Student: A helix tyrosine sits in the middle of this site on a ParE-like toxin domain protein from Dyadobacter. How does our nanobody meet it?

The target sequence is MRYKVIVTSKVLKYIKKLSARDYKIVANALEGLAADPYAGDVKKMKAYDHTFRKRAGNYRIIYEINGDILLVDVLDIGDRKNIYE

The starting nanobody is QVQLQESGGGLVQPGGSLRLSCAASGFTFSDYSMSWVRQAPGEGREWVSYILFPYDVTYYADSVKGRFTIARDNVKNTLYLLMDSLKSDDTAVYYCARGNKDTFVPGTPDGYNVWGQGTQVTVSS

The two are predicted to dock like this:
Amino acid sequence: MRYKVIVTSKVLKYIKKLSARDYKIVANALEGLAADPYAGDVKKMKAYDHTFRKRAGNYRIIYEINGDILLVDVLDIGDRKNIYE
Amino acid sequence: QVQLQESGGGLVQPGGSLRLSCAASGFTFSDYSMSWVRQAPGEGREWVSYILFPYDVTYYADSVKGRFTIARDNVKNTLYLLMDSLKSDDTAVYYCARGNKDTFVPGTPDGYNVWGQGTQVTVSS
């Protein structure tokens, strides 16, 4: 069972500007969300029911899961020191 | 008109090889992630492989990993699937598909918004 992973235009622009090395790290993490959005270095965010944080190298990926339609909605991505303390 | 046109299918023996091509037109080809999806008789559509822009990072279904190679030529606007060590289980119609603009990993077949007509690959002894 695979999830569709969508990104906002902001997130897409961010991903496109990464180095090839960092892009591959993030792309592998997003592929991992398609396979199992609950697996890996994942934490549920306290303030929200369906919002999770996954670590990928120096990056944190913020996303929501809609299991009814097999959808992962990537809301934000950033370098951990700049965005999610 | 956004169009995808597959070719290169055919009848091959087990262990044989084929190269599929998908000619793309009507959009900026290099700006999209592209996929191969197959459908065996009486089965649903099965994701085979995709290639992600801008660095062309590739992913494969476990059933084809090590045997199939996805590639593209952004000058010719053509997507390829190089298939080696073909097995009877690879018999299917193979479709070229383009992901939606906002879709990073298409997941199920409803994540693709443009499809080719398909090309038949038949692997039989």

Tutor: That is target Tyr23, which meets the binder's CDR2 loop, while CDR3 runs along the target strand carrying Val5 and Val7. Every structure and change in binding here is predicted, not measured. Numbering is sequential along each chain, with no antibody scheme. The target residues we discuss go up to Ala34, and all higher numbers belong to the binder.

Student: What does P106L do? Pro106 in CDR3 only grazes target Lys4.

Tutor: It is predicted to be tolerated, without gain, so the start remains the working design. Leu106 pairs its backbone with Val5 and touches Leu30, but Asp102 loses its backbone bond and Phe104 shifts its own from Val5 to Val7. These changes may cancel.

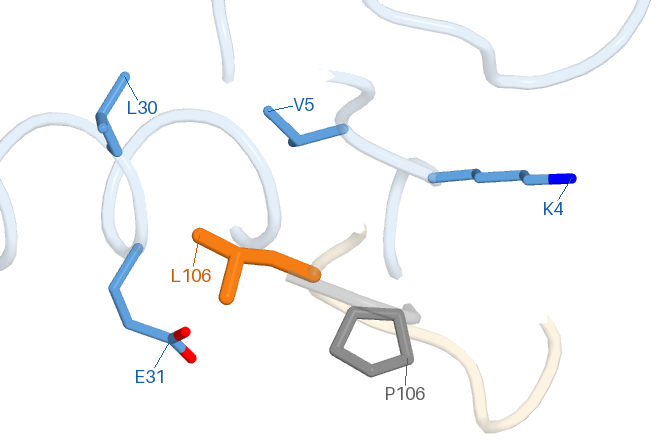
P106L near Lys4, Val5 and Leu30, with the old side chain gray, the new one orange and target residues blue. Throughout, dashed lines are the polar contacts of just the one model drawn; the text follows the consensus of the predictions, so the two can differ.

Student: And Y55F with G107D? Tyr55 hydrogen-bonds to the target's Leu18 backbone and touches Ser19, Ala20 and Tyr23. Gly107 brushes Arg2, Tyr3 and Lys4.

Tutor: This variant is predicted to bind more weakly. It cannot be placed reliably, so the missing hydroxyl and the lost glycine flexibility are only possible causes.

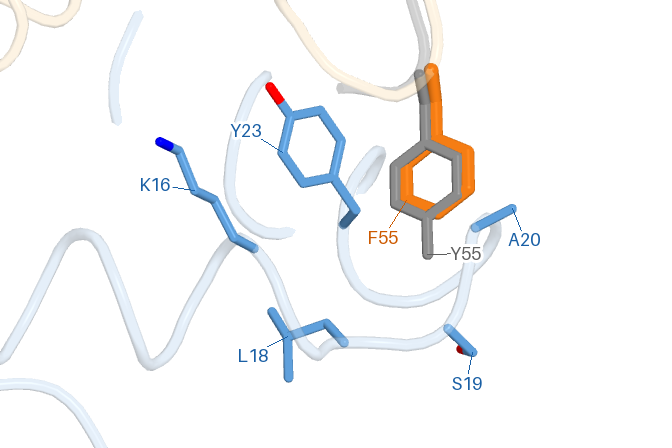
Y55F beside target Leu18, Ala20 and Tyr23.

Student: What about F53D? Phe53 in CDR2 lies against target Leu12 and Lys16, and its backbone bonds to Tyr23.

Tutor: A large predicted gain makes this the working design. Asp53 keeps the backbone bond and forms a salt bridge with Lys16. A polar group probably suits this spot beside a lysine better than a purely hydrophobic ring.

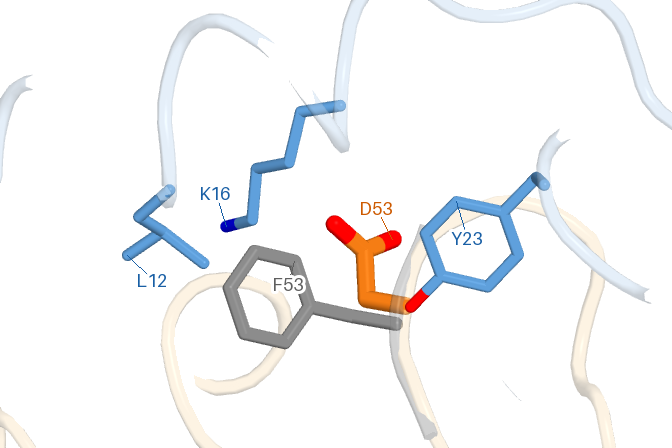
F53D with target Leu12, Lys16 and Tyr23.

Student: How does F104Q fare? Phe104 pairs its backbone with target Val5 and contacts Val7, Leu12, Ile15, Ala27 and Leu30.

Tutor: It is predicted to be severely damaging. No dependable binding arrangement emerges, plausibly because a polar amide is a poor match for that hydrophobic patch.

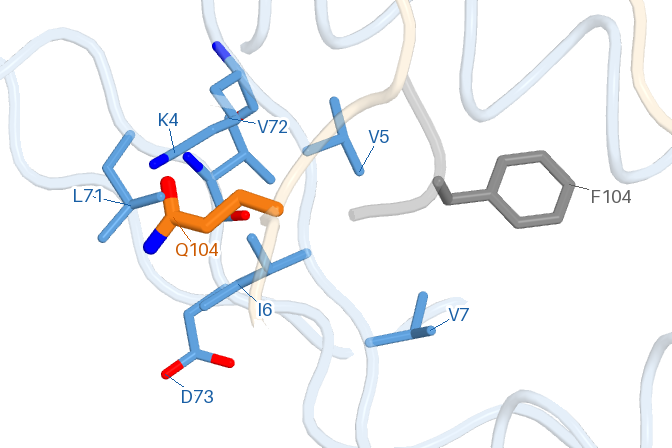
F104Q laid onto the earlier design's pose, near target Val5, Ile6 and Val7.

Student: Suppose F104L comes with P106L, changing that same phenylalanine and the proline near Lys4?

Tutor: The pair is predicted to bind more tightly, and both swaps join Asp53 in the working design. Leu104 bonds backbone to backbone with Val7 and touches Val7 and Leu12. Leu106 pairs with Val5 and touches Leu30, while Gly107 and Thr108 gain contacts with Arg2 and Lys4. P106L alone is neutral in the starting design, so the smaller residue at 104 may help the loop settle along the strand, though no variant isolates F104L.

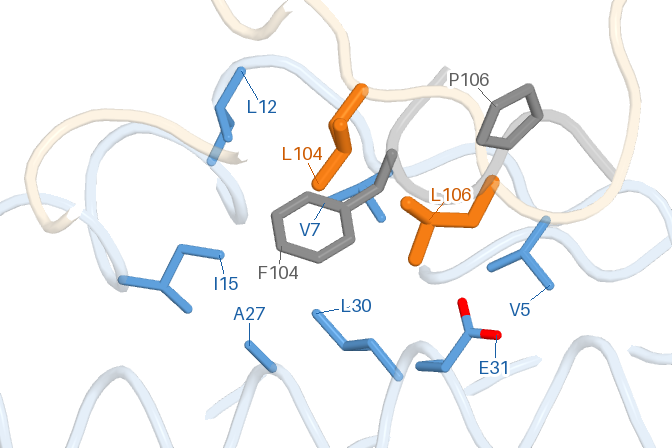
F104L and P106L with target Val5, Val7, Leu12 and Leu30.

Student: What of Y55H with L104I? Tyr55 spans target Leu18, Ser19, Ala20 and Tyr23, and Leu104 rests on Val7 and Leu12.

Tutor: The predicted loss is large. His55 keeps the Leu18 bond, dropping only Ser19, and Ile104 keeps the leucine's contacts. That hardly explains the size, and neither swap can be singled out.

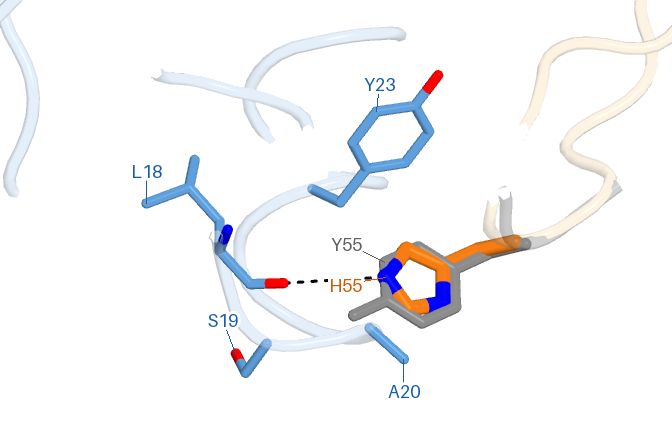
Y55H with target Leu18, Ser19, Ala20 and Tyr23.

Student: And N113D, where the asparagine has no lasting target contact?

Tutor: Predicted binding is essentially unchanged, so the swap is not kept. Asp113 also stays off the target. Binder Asp110 gains a salt bridge to Lys4, without evident benefit.

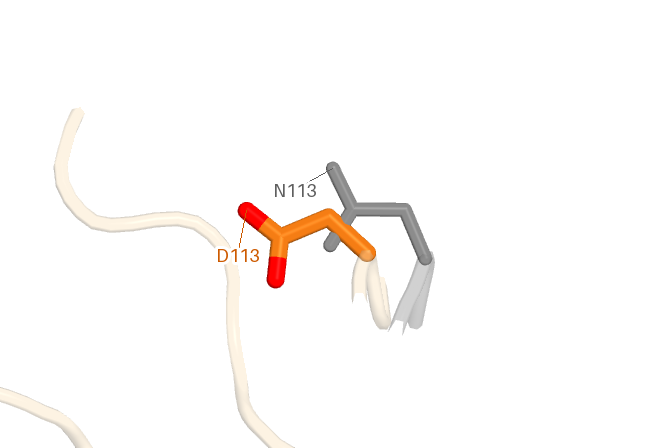
N113D, with no target residue close enough to draw.

Student: What happens with P54L and L104P? Pro54 touches target Lys16 and Tyr23, and Leu104 pairs with Val7.

Tutor: The variant is predicted to bind far more weakly, and its position on the target is uncertain. Proline has no backbone NH to donate, which could disrupt strand pairing at 104, while removing Pro54 may loosen CDR2.

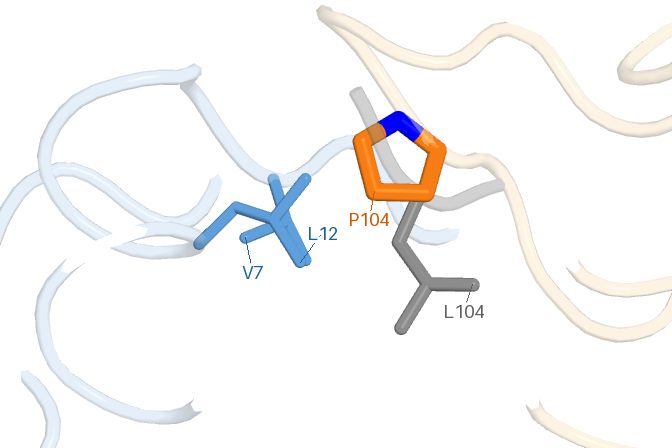
L104P beside target Val7 and Leu12.

Student: How about G107Y? The glycine's backbone now bonds to target Arg2.

Tutor: That is a predicted loss. Tyr107 bonds to Arg2 and lies against it and Ala34. Arg2 gains a salt bridge with binder Asp62 but leaves framework Trp47. Perhaps accommodating the ring costs more than the added contacts return.

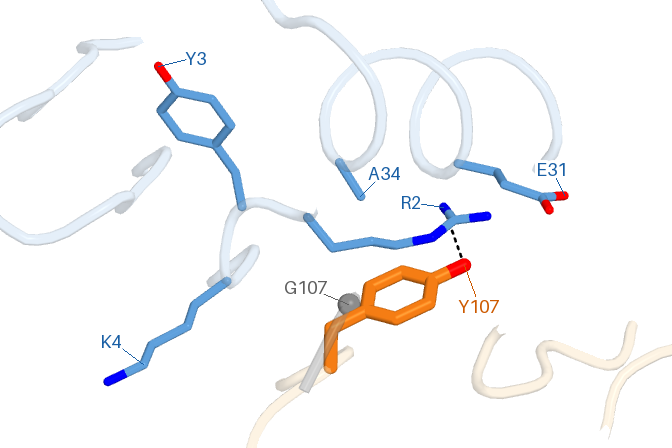
G107Y with target Arg2 and Ala34.

Student: And K101Q with L104V? Lys101 skims target Leu12 and Lys16, while Leu104 covers Val7 and Leu12.

Tutor: Together they are predicted to be damaging. Gln101 stays just as peripheral, and Val104 keeps its backbone bond but no longer nestles against Val7. Valine may be too short, although the glutamine could contribute.

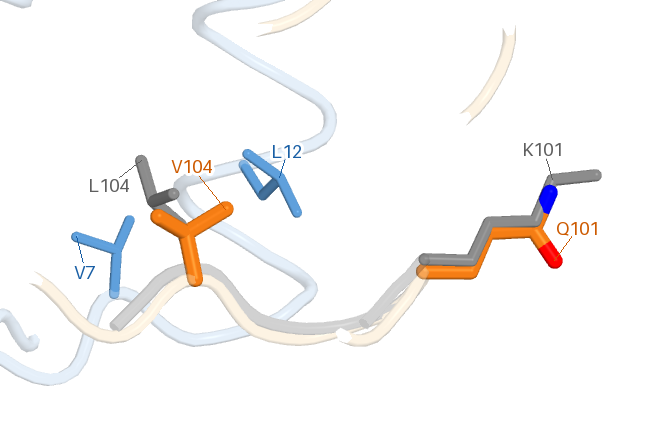
L104V and K101Q with target Val7 and Leu12.

Student: What do G99Q and T103I do? Gly99 makes no regular contact, and Thr103 only brushes target Val7 and Leu12.

Tutor: The pair is predicted to be advantageous, and both enter the working design. Gln99 remains off the target, and Ile103 lightly touches Val7, Ser9 and Leu12. The contacts don't explain the gain, though a better-supported loop shape might.

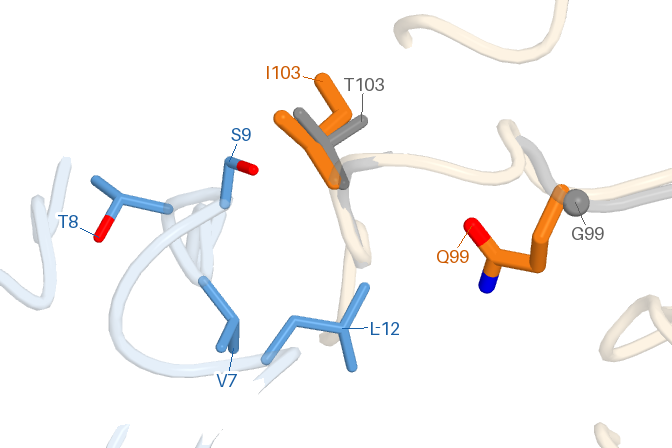
T103I and G99Q with target Val7, Ser9 and Leu12.

Student: Consider L106F with T108G. Leu106 pairs with target Val5 and touches Leu30, and Thr108 leans on Lys4.

Tutor: This variant is predicted to bind more weakly. Phe106 spreads over Val5, Val7, Leu30 and Glu31, but binder Tyr50 loses its hold on Glu31, and Gly108 leaves Lys4. Either loss could matter.

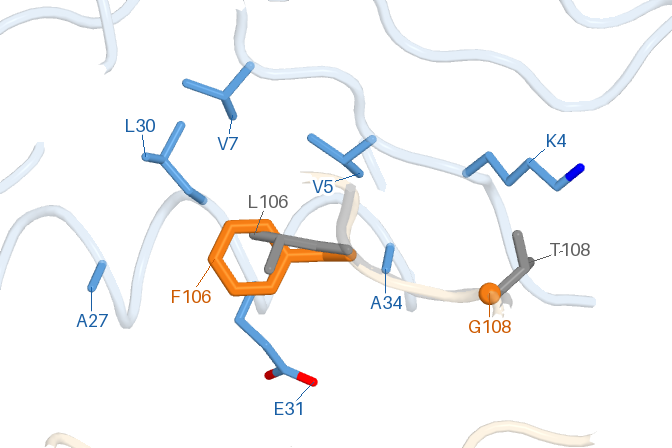
L106F and T108G with target Lys4, Val5, Leu30 and Glu31.

Student: And P54L with D110W? Pro54 sits against target Lys16 and Tyr23, and Asp110 against Lys4.

Tutor: They bring a large predicted loss. Leu54 keeps the proline's partners, but Asp53 loses its bond to Tyr23 and Tyr55 its bond to Leu18. Trp110 makes no stable contact. Proline may hold its neighbours in bonding position, though the tryptophan's share is unknown.

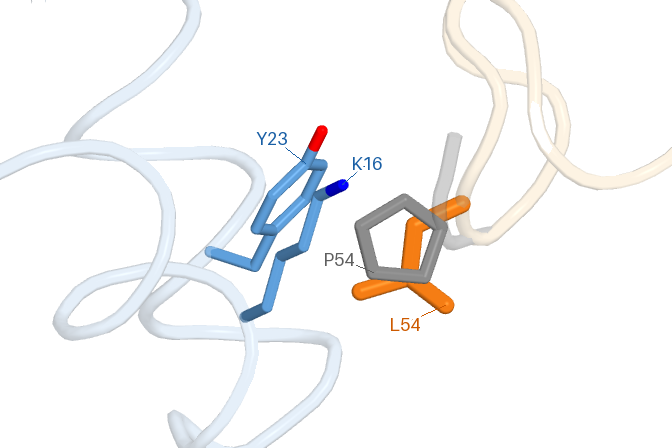
P54L beside target Lys16 and Tyr23.

Student: What about D53E, given the aspartate's salt bridge to target Lys16?

Tutor: It is predicted to be tolerated, and Asp53 stays. Glu53 retains the backbone bond to Tyr23 without the salt bridge, which suggests the bridge itself is dispensable.

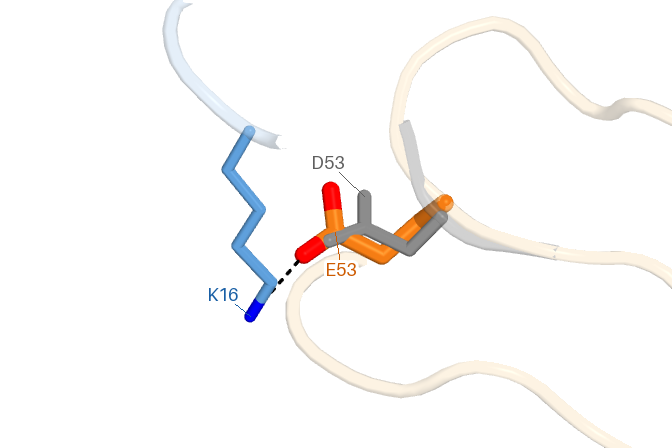
D53E beside target Lys16.

Student: And D53Y with K101R, changing that aspartate and the lysine that skims Leu12 and Lys16?

Tutor: Predicted binding holds level, and neither is adopted. Tyr53 lies against Lys16 and keeps the Tyr23 bond, while the Arg101 backbone bonds to Lys16. The hydroxyl may supply polarity that phenylalanine lacks, or the arginine may compensate.

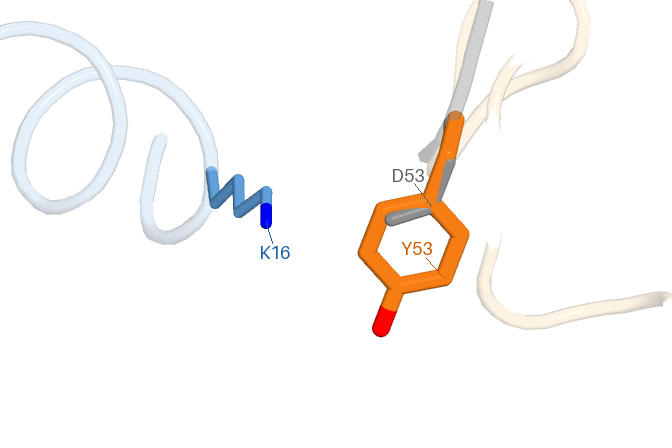
D53Y beside target Lys16.

Student: How does L106F do alone, replacing the leucine at Val5 and Leu30?

Tutor: It is predicted to be damaging even with Thr108 intact. The ring again reaches Val5, Val7, Leu30 and Glu31, and again binder Tyr50 loses its hydrogen bond to Glu31. The extra bulk probably disturbs that pairing.

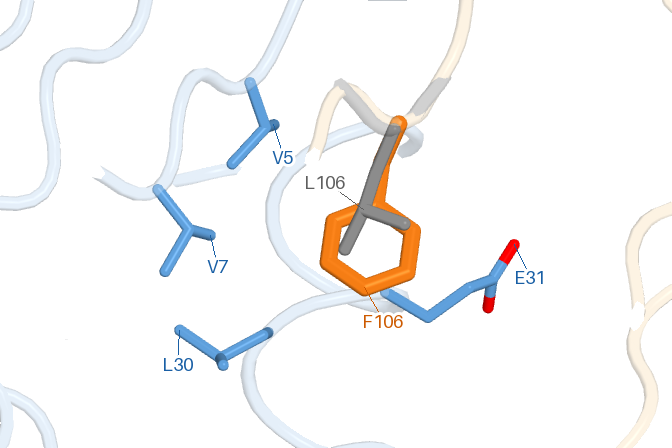
L106F with target Val5, Val7, Leu30 and Glu31.

Student: What of D53F with P54E? Both old residues engage target Lys16 and Tyr23.

Tutor: The variant is predicted to bind much more weakly. Phe53 touches Lys16 but has neither the salt bridge nor the Tyr23 bond, while Glu54 keeps the proline's partners. Reversing F53D probably hurts, and losing proline's rigidity may add to it.

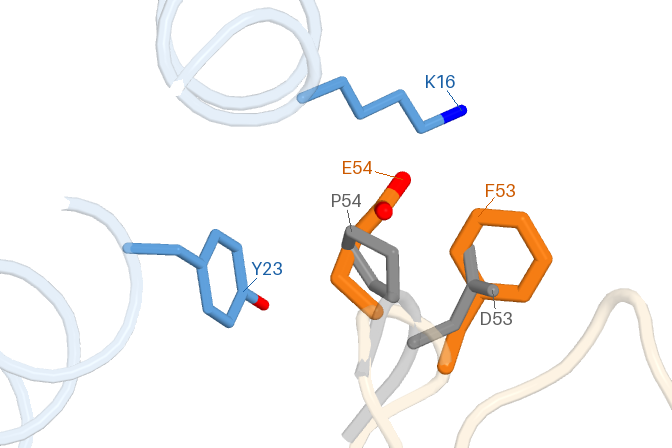
P54E and D53F with target Lys16 and Tyr23.

Student: And I103F with L106Q? Ile103 grazes target Val7, Ser9 and Leu12, and Leu106 meets Val5 and Leu30.

Tutor: A large loss is predicted, with no trustworthy placement. Glutamine may suit the hydrophobic surface at Leu30 poorly, or the ring at 103 may distort the loop.

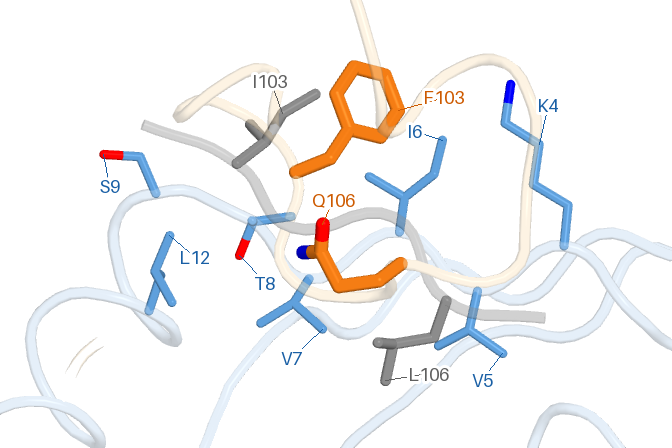
L106Q and I103F laid onto the earlier design's pose, near target Val5, Val7, Ser9 and Leu12.

Student: Which variant ranks highest overall?

Tutor: The one carrying F53D, G99Q, T103I, F104L and P106L. It is predicted to bind far more tightly than the start, with a confidently modelled interface.

Its sequence is QVQLQESGGGLVQPGGSLRLSCAASGFTFSDYSMSWVRQAPGEGREWVSYILDPYDVTYYADSVKGRFTIARDNVKNTLYLLMDSLKSDDTAVYYCARQNKDILVLGTPDGYNVWGQGTQVTVSS

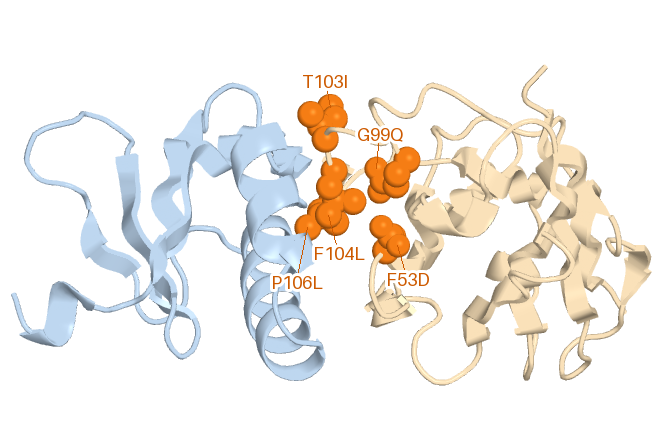
The whole final complex, with the target pale blue, the binder pale orange and side chains that differ from the start as orange spheres.

Student: So what does this target want from a binder?

Tutor: Around target Lys16 and Tyr23, the predictions favor a polar residue such as aspartate or glutamate at binder position 53, followed by Pro54 and Tyr55, although the evidence for those two comes from paired swaps. Binder Tyr50 and Tyr59 supply hydrogen bonds to Glu31 and Asn28.

Along the target strand, they favor leucines at 104 and 106, whose backbones pair with Val7 and Val5 while their side chains cover Leu12 and Leu30. They also favor glycine at 107, and Gln99 with Ile103 as a pair.

They disfavor glutamine at 104, phenylalanine at 53 or 106, and tyrosine at 107. Variants with isoleucine, valine or proline at 104, or glutamine at 106, also lose, always alongside another swap. A side chain that fits and preserves its neighbours' hydrogen bonds appears to count for more than one that simply adds contacts.